The site on this Nocardioides protein, a member of the nuclear transport factor 2 family, poses a problem of mixed chemistry. Aromatic and aliphatic side chains, which favor burial, lie among charged groups, which are costly to strip of water unless a partner replaces it. Here a nanobody has to accommodate both.

Target sequence: MTDLPPDLLPDLPPVVAAYVAADAGTDLDAFVALFAETAVVVDDGRTFSGREGVRSWKAQTTSEFTYETSLVSHERLAAGQHRVVGHLTGDFPGGEVDLTYTFVIAEEVIERLEIDA

Starting nanobody: QVQLVESGGGLVQAGGSLRLSCAASGNIRSIKVMGWYRQTPGSQRELVATIMFTRNNDAGNTNYVDSVKGRFTISGDNAKNTVYLQMSSLKPEDTAVYYCNLVSLNISVGRSDEYWGQGTQVTVSS

Predicted starting complex, target first:
Amino acid sequence: MTDLPPDLLPDLPPVVAAYVAADAGTDLDAFVALFAETAVVVDDGRTFSGREGVRSWKAQTTSEFTYETSLVSHERLAAGQHRVVGHLTGDFPGGEVDLTYTFVIAEEVIERLEIDA
Amino acid sequence: QVQLVESGGGLVQAGGSLRLSCAASGNIRSIKVMGWYRQTPGSQRELVATIMFTRNNDAGNTNYVDSVKGRFTISGDNAKNTVYLQMSSLKPEDTAVYYCNLVSLNISVGRSDEYWGQGTQVTVSS
């Protein structure tokens, strides 16, 4: 589970924490349930639309390498729109990387997620 | 589909220099590790040098095998998906086929895709 310094990430939406926890787990149904029926994921410019798109995207997950995610910053961009930076460490080439997540959240579900590095 | 195009190999005298280039094209993810491996007949490919790029780190993080530290320099142009290996103070034991390598990382789902160039011969004569 990711530990967050209290003074760096105030008011992090609960669904973002749920996303990180579900991403680390193996329950695909629980992961997809975090997203709106019409949600969109954009992962490095690649678009996955709707719950079926999100499921297809997450189903690509393999055990090729493992990683841990530490959320290191959070910026509220607008109502319901959040930029979060995660620092990932693991046994992948390079061993560490920062990912930027831009969440659009409404009614406690993710409407849109964009992931960039 | 990703393609790697290598250039710069050849024959050189011991103590000399060569510069290898490798340009990648195709559908390449923003997080990638590019580099060079080398191989002699009957052996496994050996890491020579790598450089890791992201959209936010154009300078790249480098890694070298000990036997080339101080003699070889890896660099790259992230905007062009191109990597270079400047080889100096070459020794006969550097003789090998040098292969460009690209590992495209989809960290979000724990996957990588690996691509190799055709290889370019470097021969260092004494």

Residues are numbered sequentially along each chain, without an antibody scheme. All structures and outcomes here are computed predictions, with no experiment behind them. Each mutant carries swaps in the nanobody and is compared with the template, the best design so far.

The p.Gly110Leu and p.Ser112Tyr mutant's predicted engagement with the target fades sharply. In the template, these CDR3 residues hydrogen-bond to target Thr62 and Glu64, respectively. The mutant cannot be placed reliably. Added bulk may disturb this polar edge, but neither swap can be blamed alone.

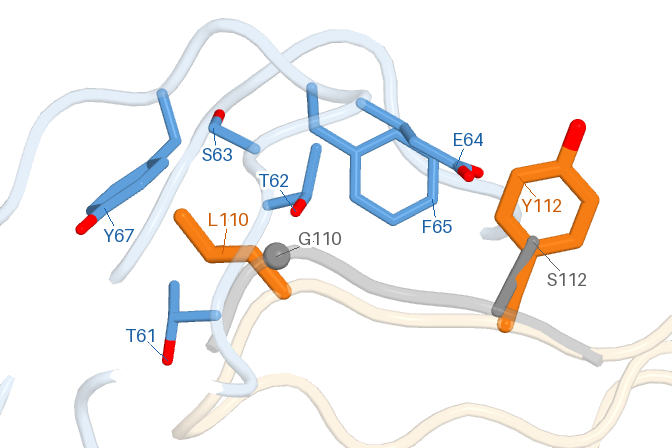
The p.Gly110Leu and p.Ser112Tyr swaps near target Thr62 and Glu64, with old side chains gray, new ones orange and target residues blue. The close-ups each come from a single predicted structure, whose polar contacts are dashed; the description keeps to bonds found in a majority of the models.

Following p.Arg29Lys in CDR1, the nanobody is predicted to bind more weakly. Arg29 forms salt bridges with target Asp43 and Asp44 while lying against the like-charged Arg46. Lysine yields no dependable pose, so the cause is unclear, but keeping the charge is evidently insufficient.

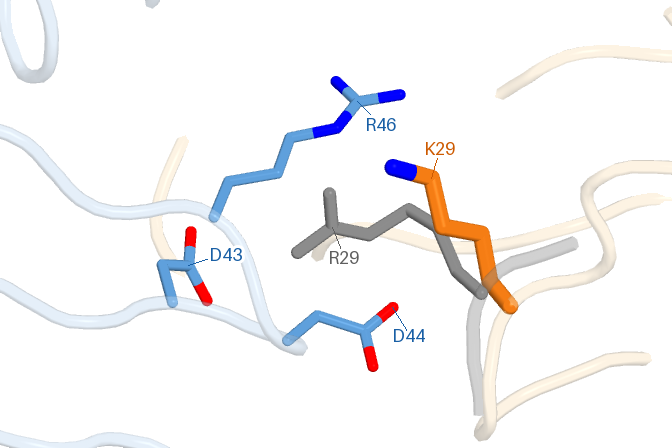
The p.Arg29Lys swap beside target Asp43, Asp44 and Arg46.

With p.Leu105Arg installed in CDR3, the mutant is expected to prove a far inferior binder. Leu105 rests on target Pro93, whereas the arginine mutant has no trustworthy placement. A proline ring offers nothing to compensate a charge, which plausibly explains the loss.

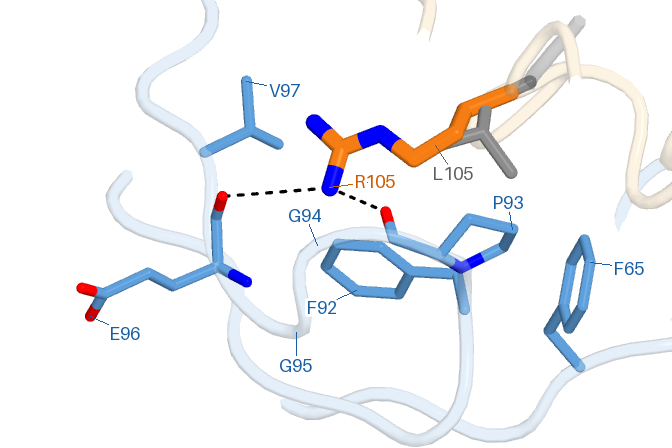
The p.Leu105Arg swap near target Phe92, Pro93 and Gly94.

If the template is edited by p.Ser108Ile, it is predicted to bind more strongly. This CDR3 serine offers only a backbone hydrogen bond to target Tyr67. Isoleucine keeps that bond and adds contact with Trp57, Tyr67 and Leu99, apparently filling a hydrophobic pocket. Nanobody Asn106 also gains a bond to target Asp43, although Arg29 loses its bridge to that residue. This mutant becomes the template.

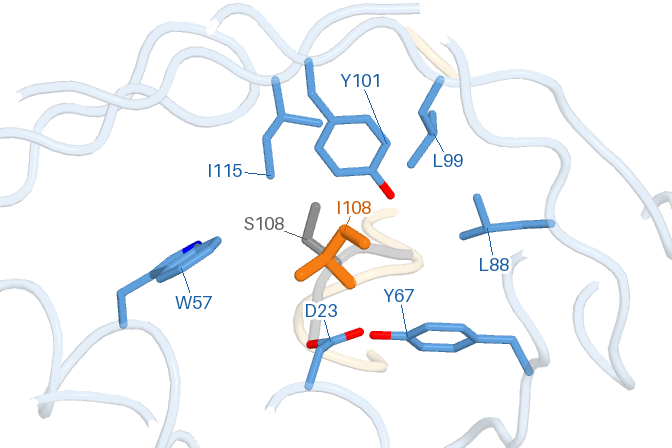
The p.Ser108Ile swap among target Trp57, Tyr67 and Leu99.

Predicted engagement intensifies in the p.Arg29Phe and p.Gly110Arg mutant. Phe29 gives up the salt bridge to target Asp44 but lies against Arg46 without charge repulsion. Where Gly110 now only grazes the target, arginine stretches along Thr61, Phe65 and Tyr67, hydrogen-bonding to Thr62, Tyr67 and the Asp23 backbone, despite nearby Lys58. The comparison cannot divide the credit, and both swaps enter the template.

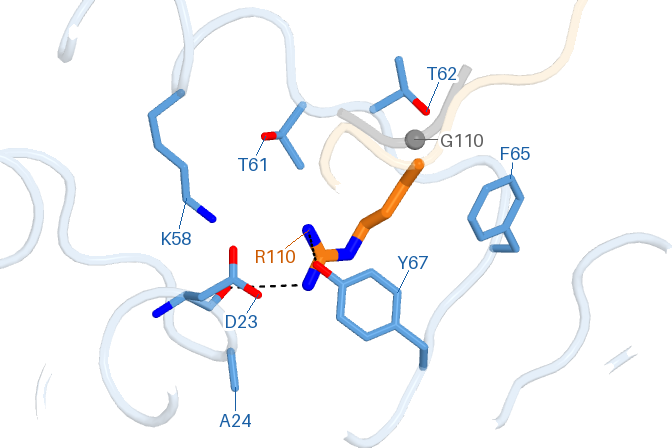
The p.Gly110Arg swap near target Asp23, Lys58, Thr61, Phe65 and Tyr67.

Following p.Asn106Leu in CDR3, modelled binding is much weaker. The hydrogen bond to target Asp43 disappears, and leucine merely brushes Arg46. Neighboring nanobody Ile107 also loses contact with target Phe65, Tyr67 and Phe92. The amide probably both suits its charged surroundings and helps position the loop.

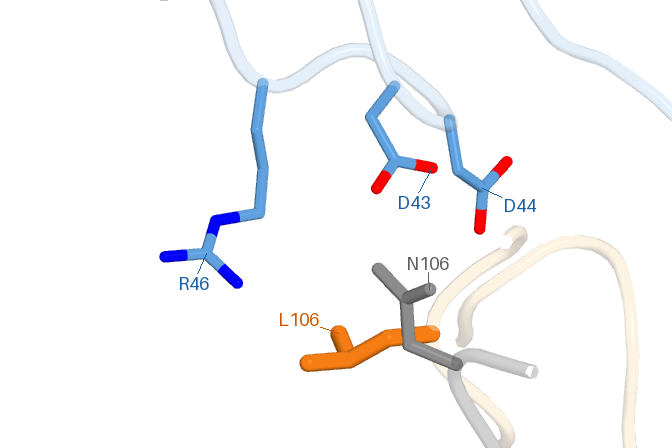
The p.Asn106Leu swap beside target Asp43 and Arg46.

With p.Ile108Tyr and p.Val109Tyr installed, the computed result is a markedly inferior binder. Tyr108 bonds to target Asp23 but gives up isoleucine's contacts with Leu99 and Tyr101 and the backbone bond to Tyr67. Tyr109 adds contact with Trp57 and a bond to Gln60. The adjacent rings may be too bulky to seat well, though their effects cannot be separated.

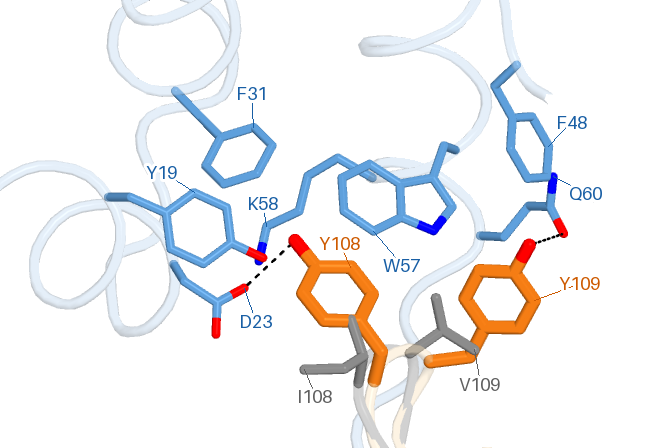
The p.Ile108Tyr and p.Val109Tyr swaps near target Asp23, Trp57 and Gln60.

If p.Asn56Arg is made in CDR2, the nanobody is expected to bind about as strongly. Either residue touches target Ala117 and hydrogen-bonds to its backbone, arginine doing so through its own main chain. The added charge finds no salt bridge, and the template keeps asparagine.

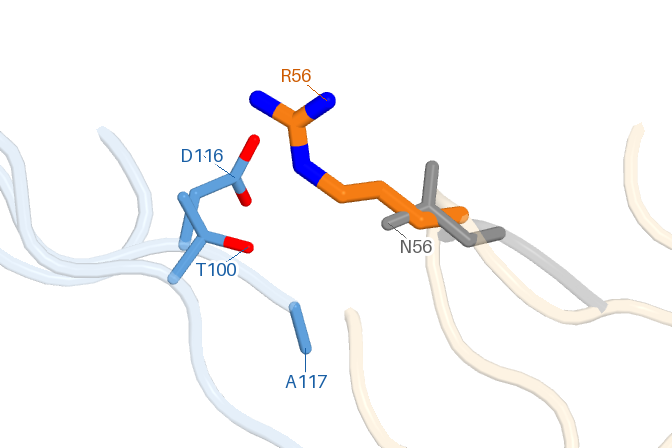
The p.Asn56Arg swap beside target Asp116 and Ala117.

The p.Ile108Trp mutant's predicted engagement fades. Tryptophan still meets target Trp57, Leu99 and Ile115, but it also abuts Asp43 and Asp116 and loses the backbone bond to Tyr67. Nanobody Asn106 and Arg110 lose their bonds to Asp43 and Tyr67, respectively. The indole seems to overfill the pocket and displace the loop.

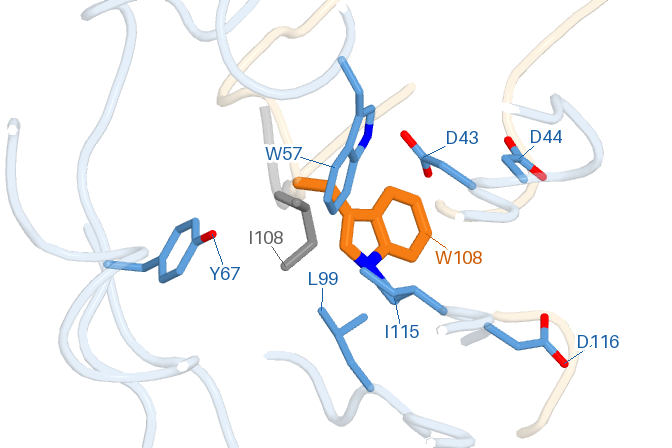
The p.Ile108Trp swap among target Asp43, Trp57, Leu99 and Asp116.

Following p.Phe29Ala and p.Arg111Tyr, predicted binding is far weaker. Phe29 leans on target Arg46, while Arg111 in CDR3 only skims Thr62, Glu64 and Phe65. No credible pose emerges for the mutant, and these modest template contacts do not explain so large a loss.

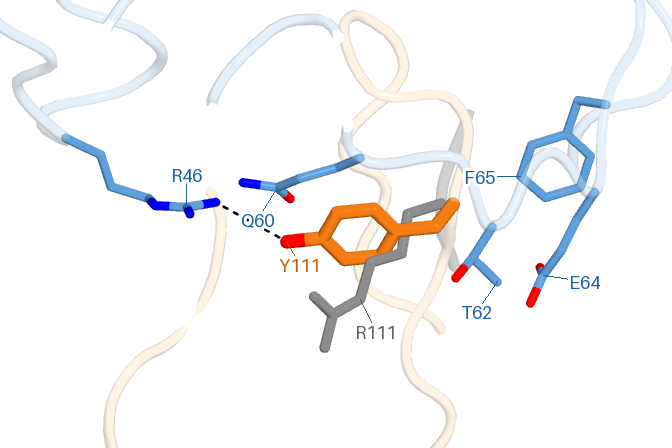
The p.Arg111Tyr swap near target Thr62, Glu64 and Phe65.

With p.Arg55Ile and p.Val109Pro installed, the nanobody is expected to be a much poorer binder. Arg55 in CDR2 forms a salt bridge with target Asp44, and Val109 shares a backbone hydrogen bond with Thr62. The mutant's placement is uncertain, but isoleucine cannot form a salt bridge, and proline restricts the backbone and lacks an amide hydrogen. Either could matter.

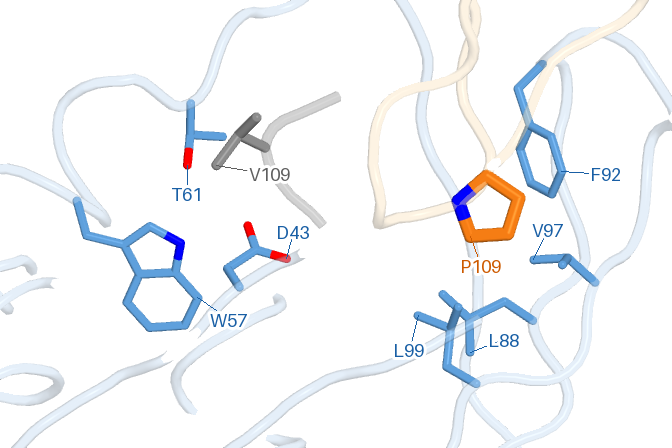
The p.Val109Pro swap, with the mutant laid onto the template's pose, near target Trp57 and Thr61.

If the template receives p.Phe29Ile, it is predicted to bind more strongly. Isoleucine hardly reaches target Asp44 or Arg46, where phenylalanine lay against Arg46, so the benefit is probably indirect. Nanobody Asn106 switches its hydrogen bond from target Asp43 to Arg46, framework Asn61 gains one to Glu96, and Val109 meets Trp57. This mutant becomes the template.

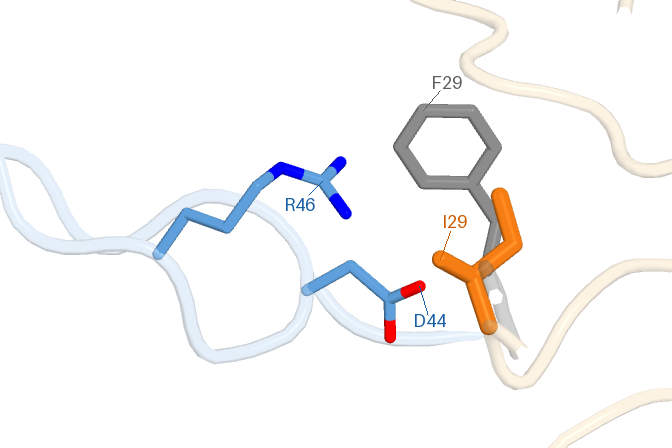
The p.Phe29Ile swap near target Asp44 and Arg46.

Modelled engagement fades for the p.Val109Thr mutant. Threonine keeps valine's contact with target Gln60 and its backbone bond to Thr62, but loses Trp57 and Thr61. Nanobody residues 106, 108 and 110 also shed hydrogen bonds. Since the side chains are similar in shape, the likely cause is a hydroxyl where a methyl met nonpolar surface.

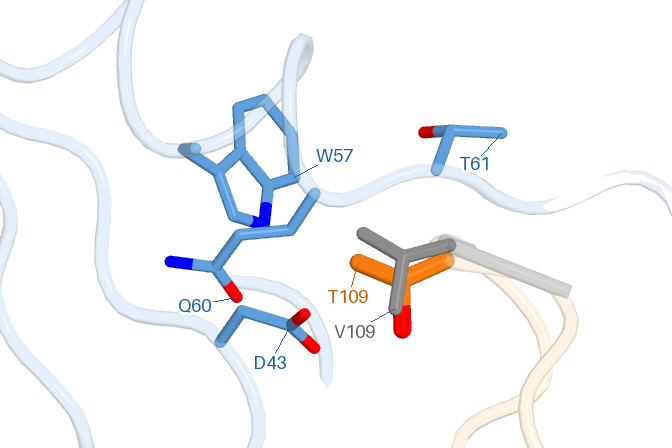
The p.Val109Thr swap beside target Trp57, Gln60 and Thr61.

Following p.Arg55Ile on its own, the nanobody is computed to bind more weakly. Arg55 now bridges target Asp44 and Asp116, while isoleucine only touches Ala117. Nonpolar contact appears a poor exchange for charge pairing at this acidic patch.

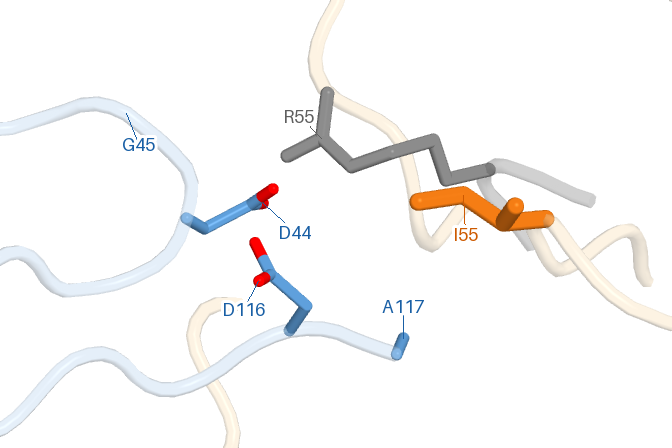
The p.Arg55Ile swap near target Asp44, Asp116 and Ala117.

With p.Arg110Ala installed, the prediction is a far inferior binder. Alanine retains the backbone bond to target Thr62 and contact with Phe65, but forfeits the salt bridge and hydrogen bond to Asp23 and the contacts with Thr61 and Tyr67. This single swap isolates the arginine's value, which probably comes from both its long stem and its charged tip.

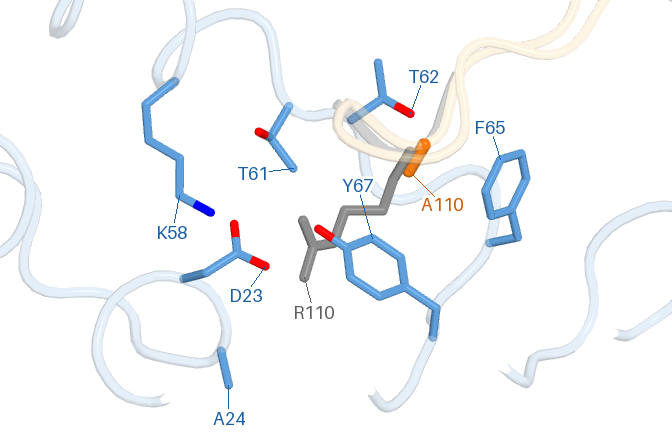
The p.Arg110Ala swap near target Asp23, Thr61, Phe65 and Tyr67.

If p.Ser30Gln is made in CDR1, the nanobody is expected to bind less strongly. Serine's side chain hydrogen-bonds to target Asp44, whereas glutamine lies against that residue and bonds through its backbone. Nanobody Arg55 loses its bridge to Asp44, suggesting that the longer side chain crowds a shared partner.

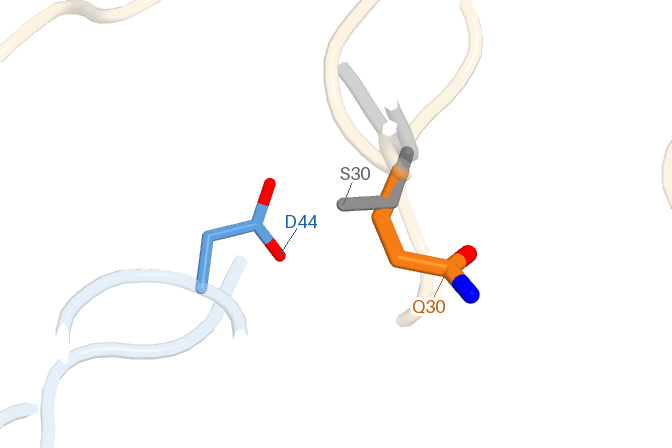
The p.Ser30Gln swap beside target Asp44.

The p.Val33Thr mutant's predicted engagement fades steeply. Val33 in CDR1 sits against target Pro93, which threonine scarcely contacts. Nanobody Val103 also leaves Pro93, and Asn61 loses its bond to Glu96. A hydroxyl seems to unsettle the nonpolar cluster around the proline.

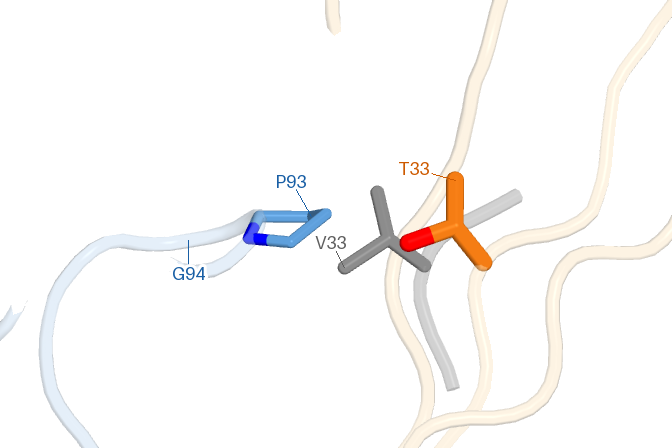
The p.Val33Thr swap near target Pro93 and Gly94.

The best design overall is the template carrying p.Arg29Ile, p.Ser108Ile and p.Gly110Arg. It is predicted to bind far better than the starting nanobody, with moderate confidence in the modelled interface.

Final nanobody: QVQLVESGGGLVQAGGSLRLSCAASGNIISIKVMGWYRQTPGSQRELVATIMFTRNNDAGNTNYVDSVKGRFTISGDNAKNTVYLQMSSLKPEDTAVYYCNLVSLNIIVRRSDEYWGQGTQVTVSS

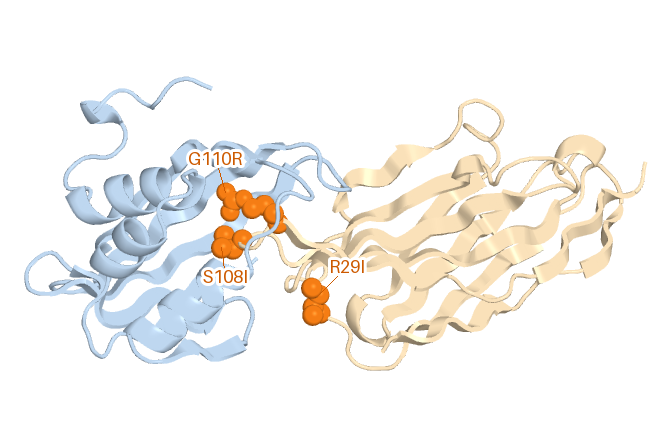
The final complex, with the target pale blue, the nanobody pale orange and side chains that differ from the start as orange spheres.

The predictions favor an interface centered on an aliphatic stretch of CDR3. Nanobody Ile107 covers target Tyr67, Phe92 and Val97, Ile108 fits against Trp57, Leu99 and Ile115, and Val109 meets Trp57, Gln60 and Thr61. Target Pro93 is likewise best served by nonpolar partners, nanobody Val33 and Leu105. Around these patches, the predictions favor arginine at 110 for target Asp23 and Tyr67, arginine at 55 for Asp44 and Asp116, a polar amide at 106 near Asp43 and Arg46, and a small hydroxyl at 30 for Asp44. Position 29 does best with isoleucine despite little direct contact, and position 56 tolerates arginine without gain. The changes to avoid are large rings at 108, hydroxyls at 33 or 109, charge at 105, and nonpolar replacements at 55, 106 or 110.